Engineer: A histidine on one of the target's helices sits where the nanobody's CDR1 and CDR2 loops meet. The target is a reverse transcriptase zinc-binding domain-containing protein from Sorghum bicolor, or possibly one domain of it.

Target sequence: MYHLFFICPFSQACWNFVGITWNLNLPHLGMIIDTRISFGNPVFMEVLITACRSIWCHRNNLIFDGKTCSLANWKAHFKHEFGLICIKSKPSRIDSLLLWLKSIS

Starting nanobody: QVQLQESGGGLVQAGGSLRVSCAASGRTSSIDLMAWFRQAPGKEREFLAAMHKDGRADYGDSVRGRFTISRDYAKNSVDLQLDGLRPEDTAVYYCAALAFDYDYDNPGPSIYWGQGTQVTVSS

Modelled complex:
Amino acid sequence: MYHLFFICPFSQACWNFVGITWNLNLPHLGMIIDTRISFGNPVFMEVLITACRSIWCHRNNLIFDGKTCSLANWKAHFKHEFGLICIKSKPSRIDSLLLWLKSIS
Amino acid sequence: QVQLQESGGGLVQAGGSLRVSCAASGRTSSIDLMAWFRQAPGKEREFLAAMHKDGRADYGDSVRGRFTISRDYAKNSVDLQLDGLRPEDTAVYYCAALAFDYDYDNPGPSIYWGQGTQVTVSS
Repeated sequence: MYHLFFICPFSQACWNFVGITWNLNLPHLGMIIDTRISFGNPVFMEVLITACRSIWCHRNNLIFDGKTCSLANWKAHFKHEFGLICIKSKPSRIDSLLLWLKSIS
Repeated sequence: QVQLQESGGGLVQAGGSLRVSCAASGRTSSIDLMAWFRQAPGKEREFLAAMHKDGRADYGDSVRGRFTISRDYAKNSVDLQLDGLRPEDTAVYYCAALAFDYDYDNPGPSIYWGQGTQVTVSS
């Protein structure tokens, strides 16, 4: 499971798109802490969770629907799911989430 | 630009029902989802329901089984049916839209808000 999320070339392309490069030489908690610091944006946890869920959904579609890997489709799905997080968030967080989402568009 | 107009608020007795509607105008093709929120005096805005472009609906925990979101294609609106109303449902109900604009002046996601419609539930 963790190898599929962090090591697979498709997953690495997904992480690179959202601005995350993992330090795979660290234990798993250390990877998260290191990447949170390097990411530097307070929306890190929302980005992390949404990217993981989007990778998981994409893999399930590949397995069950016979579809090929598509980074473009992953990007569209990620933006849609992150948009849902934005609109559901407290007013104090919406501007930061939207600003970040604009930065990867 | 997207403009949102809420309607259908009012005064209703406890146990009653009300339907609020949100009509969207302007660059409506850019809308990815529309959502309903409410805000009571002194409280934070609360998510109630969202209607996605593909027809999927999502609901907040506080309104499960009582509120129903739907799309009216003839009116180009997203409606929220409020059933089993209680005095604690008294609030201003807001419509919001998340849009992905391709406009060169404002590319990327934006959230648009309506002015709100008052719902008051008497005991």

Analyst: That is target His80, numbering each chain sequentially rather than by an antibody scheme. Every structure and outcome here is a computed prediction, untested by experiment.

Engineer: The first design puts isoleucine in place of both Leu33 and Leu98 of the binder, and lysine in place of Pro109. How does it fare?

Analyst: It ranks far worse than the start, with no reliable pose. Originally, binder Leu33 rests on target Leu84 and Ile87, binder Leu98 on Gly83, and Pro109 on the target's Leu98, Leu101 and Lys102. A lysine may suit that largely hydrophobic patch poorly, but no substitution is isolated.

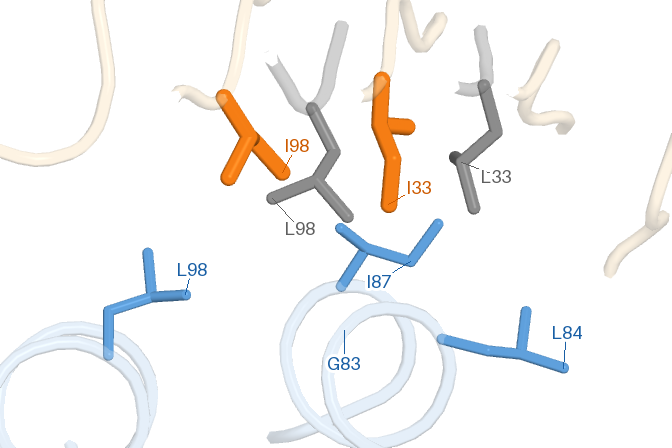
Isoleucine in place of binder Leu33 and Leu98, near target Gly83, Leu84, Ile87 and Leu98, with old side chains gray, new ones orange and target residues blue. Here and below, any dashes link polar atoms that lie close in one sampled model; the description keeps to bonds found in a majority of the models.

Engineer: What about phenylalanine in place of Ile111, in CDR3?

Analyst: The predicted effect is strongly negative. Ile111 nestles against target Cys86, Ile87 and Leu98, and with the ring no dependable pose emerges. The space is probably too tight.

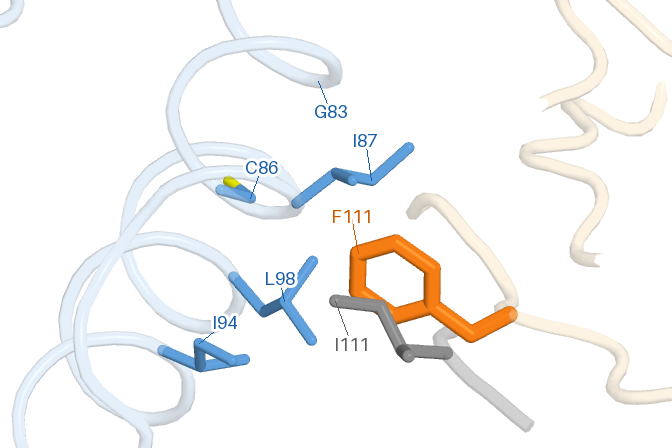
Phenylalanine in place of Ile111, near target Cys86, Ile87 and Leu98.

Engineer: And methionine in place of Phe100, also in CDR3?

Analyst: It ranks about level with the start, which remains the incumbent. Phe100 lies against target Lys79 and Leu101, while methionine keeps only Leu101. Binder Arg56 loses its hydrogen bond to His80 and binder Asp58 settles against Leu84, so gains and losses may cancel.

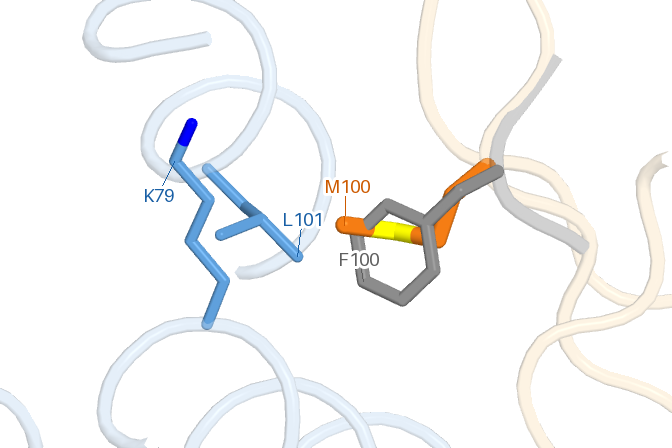
Methionine in place of Phe100, beside target Lys79 and Leu101.

Engineer: Isoleucine in place of Leu33 alone, in CDR1?

Analyst: This ranks better and becomes the incumbent. Isoleucine keeps target Leu84 and Ile87 and adds His80, so its branching near the backbone seems to fit this helix face. The earlier collapse therefore probably involved binder position 98 or 109.

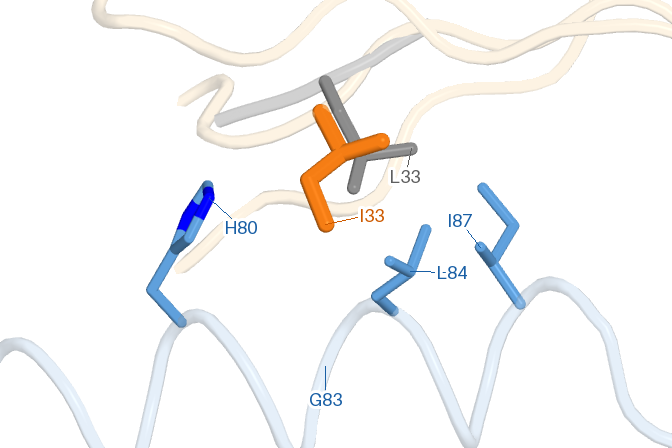
Isoleucine in place of Leu33, beside target His80, Leu84 and Ile87.

Engineer: With Ile33 carried forward, how does phenylalanine in place of Ile111 do?

Analyst: It scores far below the incumbent. Packing against target Cys86, Ile87 and Leu98 again gives way to an uncertain pose, so the CDR1 change offers no rescue.

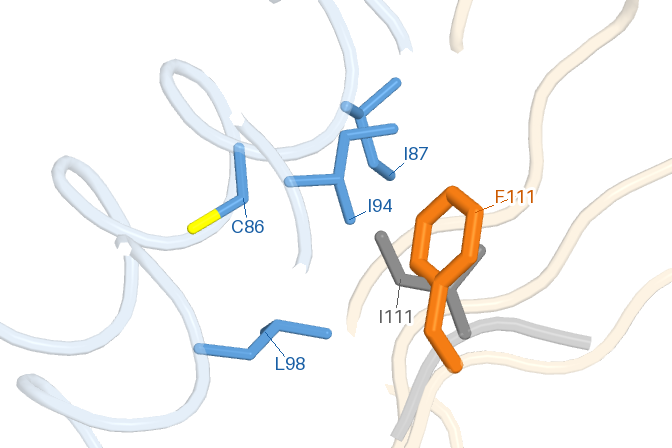
Phenylalanine in place of Ile111, near target Cys86, Ile87, Ile94 and Leu98.

Engineer: Take histidine in place of Lys53, glycine in place of Ala97 and tyrosine in place of Phe100.

Analyst: The predicted effect is neutral, and none is kept. In CDR2, His53 leans on target His80, which lysine only grazed. Gly97, like alanine, just brushes Ile87. Tyr100 trades packing on Lys79 and Leu101 for a hydrogen bond to the Lys79 backbone. Individual effects could be masking each other.

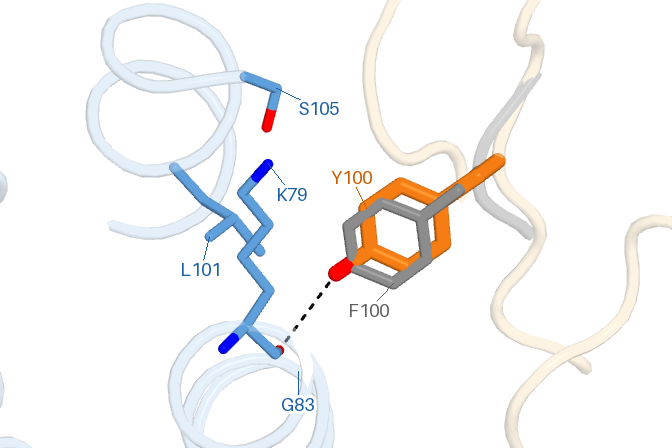
Tyrosine in place of Phe100, near target Lys79, Leu101 and Ser105.

Engineer: What of phenylalanine in place of Gly108, in CDR3?

Analyst: It is expected to hurt badly. Glycine hardly meets target Lys102, and phenylalanine leaves the pose unresolved. A large ring may crowd this stretch of loop.

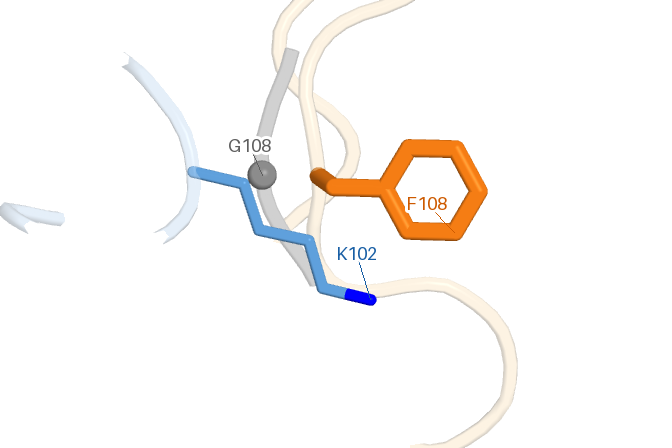
Phenylalanine in place of Gly108, near target Lys102.

Engineer: In CDR1, phenylalanine in place of Ser29, serine in place of Asp32 and alanine in place of Ile33?

Analyst: That design is predicted to bind far worse. Position 29 makes no lasting contact either way. Ser32 gives up aspartate's hydrogen bond and packing with target His80, and Ala33 retains only a faint touch on Leu84. Binder His52 also loses its bond to His80, although Asp58 gains a salt bridge to Lys88. The shorter side chains plausibly leave the helix poorly covered, but the blame cannot be divided.

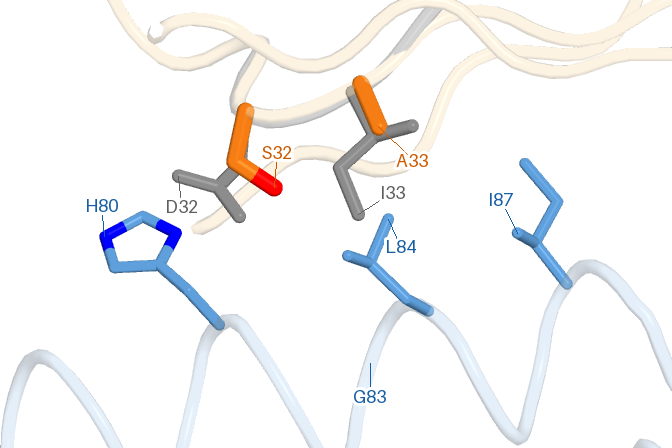
Alanine in place of Ile33 and serine in place of Asp32, near target His80, Leu84 and Ile87.

Engineer: How about threonine in place of Arg56, in CDR2?

Analyst: It ranks worse. Arginine hydrogen-bonds to target His80 and forms a salt bridge with Glu81, while threonine, short and neutral, holds neither. Binder His52 also slips off Leu84, and a new bridge from Asp58 to target Lys88 apparently cannot compensate.

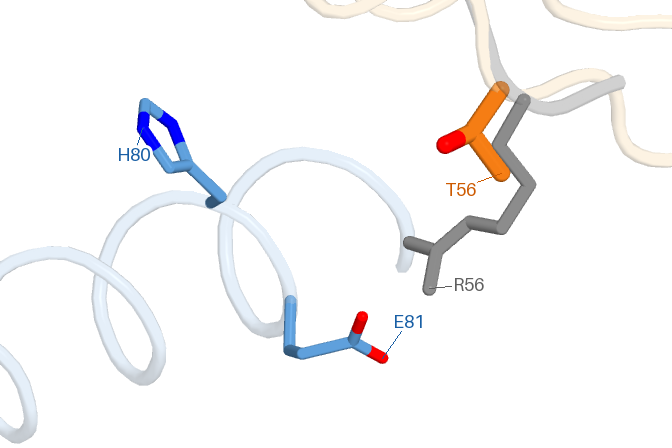
Threonine in place of Arg56, near target His80 and Glu81.

Engineer: Now valine in place of Ile33, threonine in place of Ala57 and phenylalanine in place of Ile111.

Analyst: This scores far below the incumbent, without a trustworthy pose to compare with the packing of Ile33 and Ile111. Ala57, in CDR2, had no stable contact to lose. Phe111 causes such a collapse by itself, so we learn little about the other substitutions.

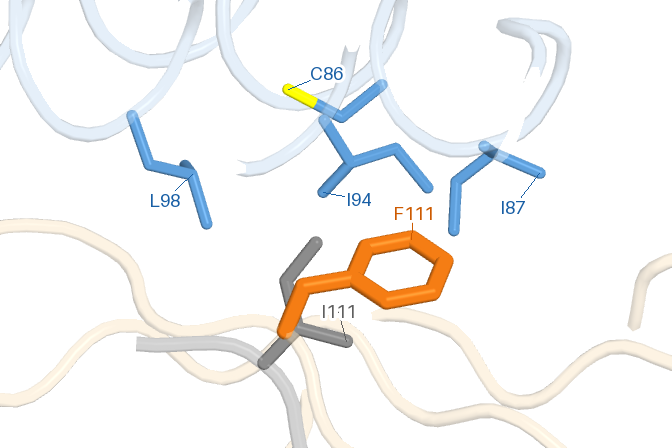
Phenylalanine in place of Ile111, with target Cys86, Ile87, Ile94 and Leu98.

Engineer: Asparagine in place of Asp32?

Analyst: The predicted effect is negative, and large. Asparagine still hydrogen-bonds to and rests on target His80, so its own contacts do not explain the drop. However, binder Ile33 loses His80 and binder Ala96 loses Ile87. The negative charge may help seat the interface.

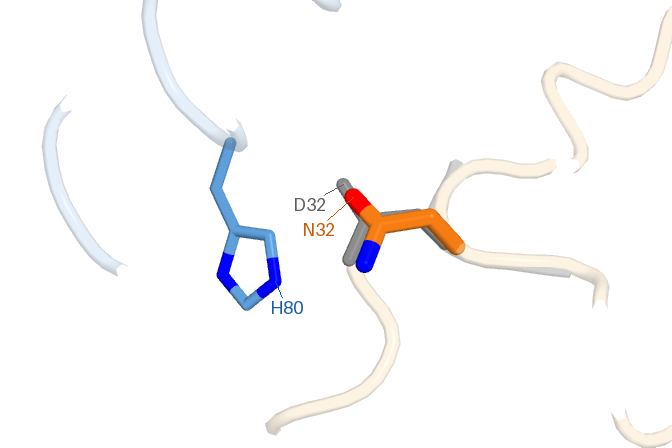
Asparagine in place of Asp32, beside target His80.

Engineer: What does tryptophan in place of Phe100 do?

Analyst: It is expected to help, and the new incumbent carries it alongside Ile33. Tryptophan meets the same target residues, Lys79 and Leu101, perhaps covering them more fully with its broader ring. Elsewhere, binder Arg45 gains packing on target Pro91, and binder Asn106 a hydrogen bond to Lys102.

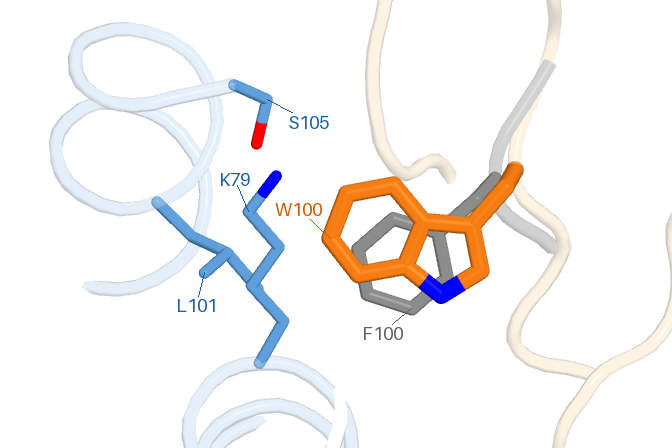
Tryptophan in place of Phe100, near target Lys79, Leu101 and Ser105.

Engineer: And leucine in place of Arg56?

Analyst: It is predicted to bind worse. The salt bridge to target Glu81 goes, and leucine finds no steady partner. The Arg45 and Asn106 contacts vanish too, while Asp58 again pairs with target Lys88. Since polar and hydrophobic replacements both fall short, arginine's charge and reach probably matter.

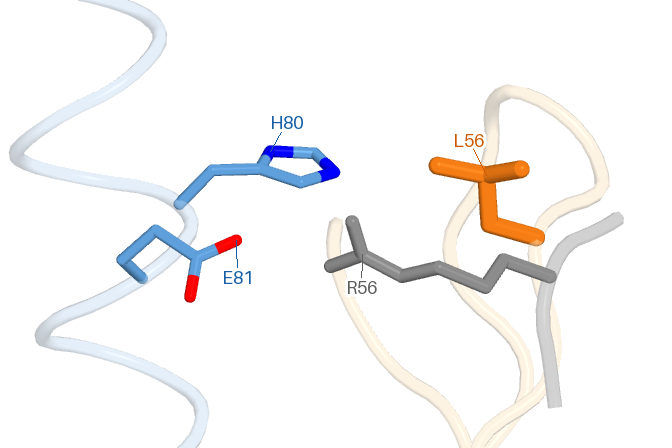
Leucine in place of Arg56, near target His80 and Glu81.

Engineer: Proline in place of Ser110, in CDR3?

Analyst: It ranks far worse, with no credible pose. Serine has no regular target contact, but it lies between binder Pro109 and Ile111. Proline restricts the backbone and could displace both.

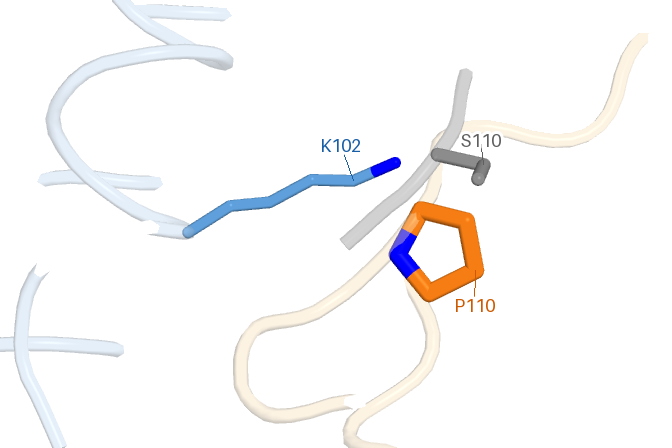
Proline in place of Ser110, near target Lys102.

Engineer: Threonine in place of Asp58, in CDR2?

Analyst: It scores about even, so the incumbent stays. Aspartate skims target Leu84, and threonine skims Leu84 and Lys88. The position appears peripheral in this pose.

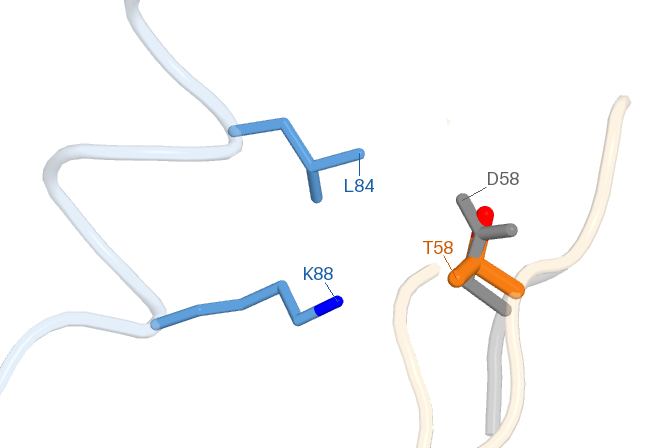
Threonine in place of Asp58, near target Leu84 and Lys88.

Engineer: In the binder's CDR3, phenylalanine in place of Leu98, asparagine in place of Tyr102 and threonine in place of Gly108?

Analyst: Together they score above the incumbent and are kept. Phe98 still covers target Gly83, whose lack of a side chain presumably leaves room for a ring, and also reaches Leu101. Thr108 turns glycine's glancing contact with target Lys102 into a hydrogen bond, while binder Asn106 loses its own. Binder position 102 stays out of steady contact. Ile33 lets go of target Ile87, and Arg45 of Pro91. No single substitution can take the credit.

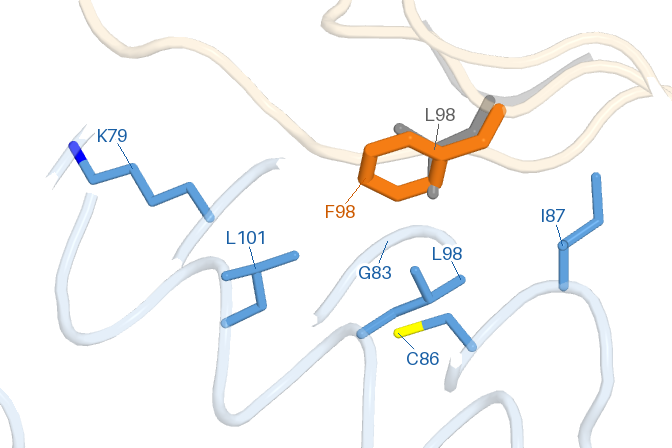
Phenylalanine in place of binder Leu98, near target Gly83 and Leu101.

Engineer: Which design is best overall?

Analyst: That last one, carrying Ile33, Phe98, Trp100, Asn102 and Thr108. It ranks far better than the start, with a confidently predicted interface.

Final sequence: QVQLQESGGGLVQAGGSLRVSCAASGRTSSIDIMAWFRQAPGKEREFLAAMHKDGRADYGDSVRGRFTISRDYAKNSVDLQLDGLRPEDTAVYYCAAFAWDNDYDNPTPSIYWGQGTQVTVSS

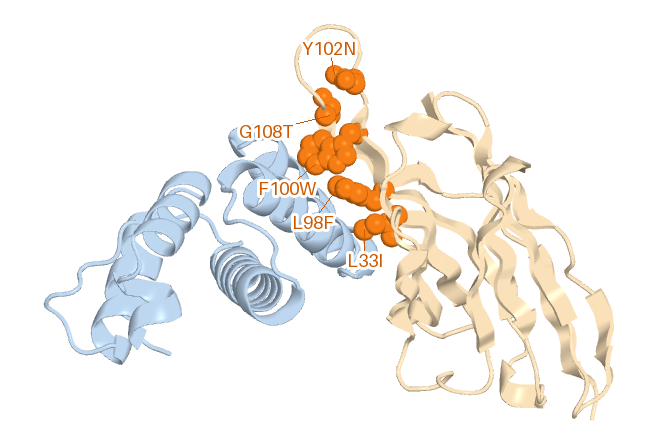
The final complex, with the target pale blue, the binder pale orange and side chains that differ from the start as orange spheres.

Engineer: So what does this target want from a binder?

Analyst: The predictions favor Asp32, Ile33 and His52 gathered around target His80, and a long, positive Arg56 reaching Glu81. They favor hydrophobic cover along the helices: Trp100 on target Lys79 and Leu101, Pro109 on target Leu98 and Leu101, Ile111 against Cys86 and Ile87, and framework Phe37 and Phe47 on Lys88. Phe98 over target Gly83 and Thr108 bonding to Lys102 are supported only as part of a group.

They disfavor phenylalanine at binder position 108 or 111, proline at 110, removing the charge at 32 or 56, and shortening 32 and 33 together.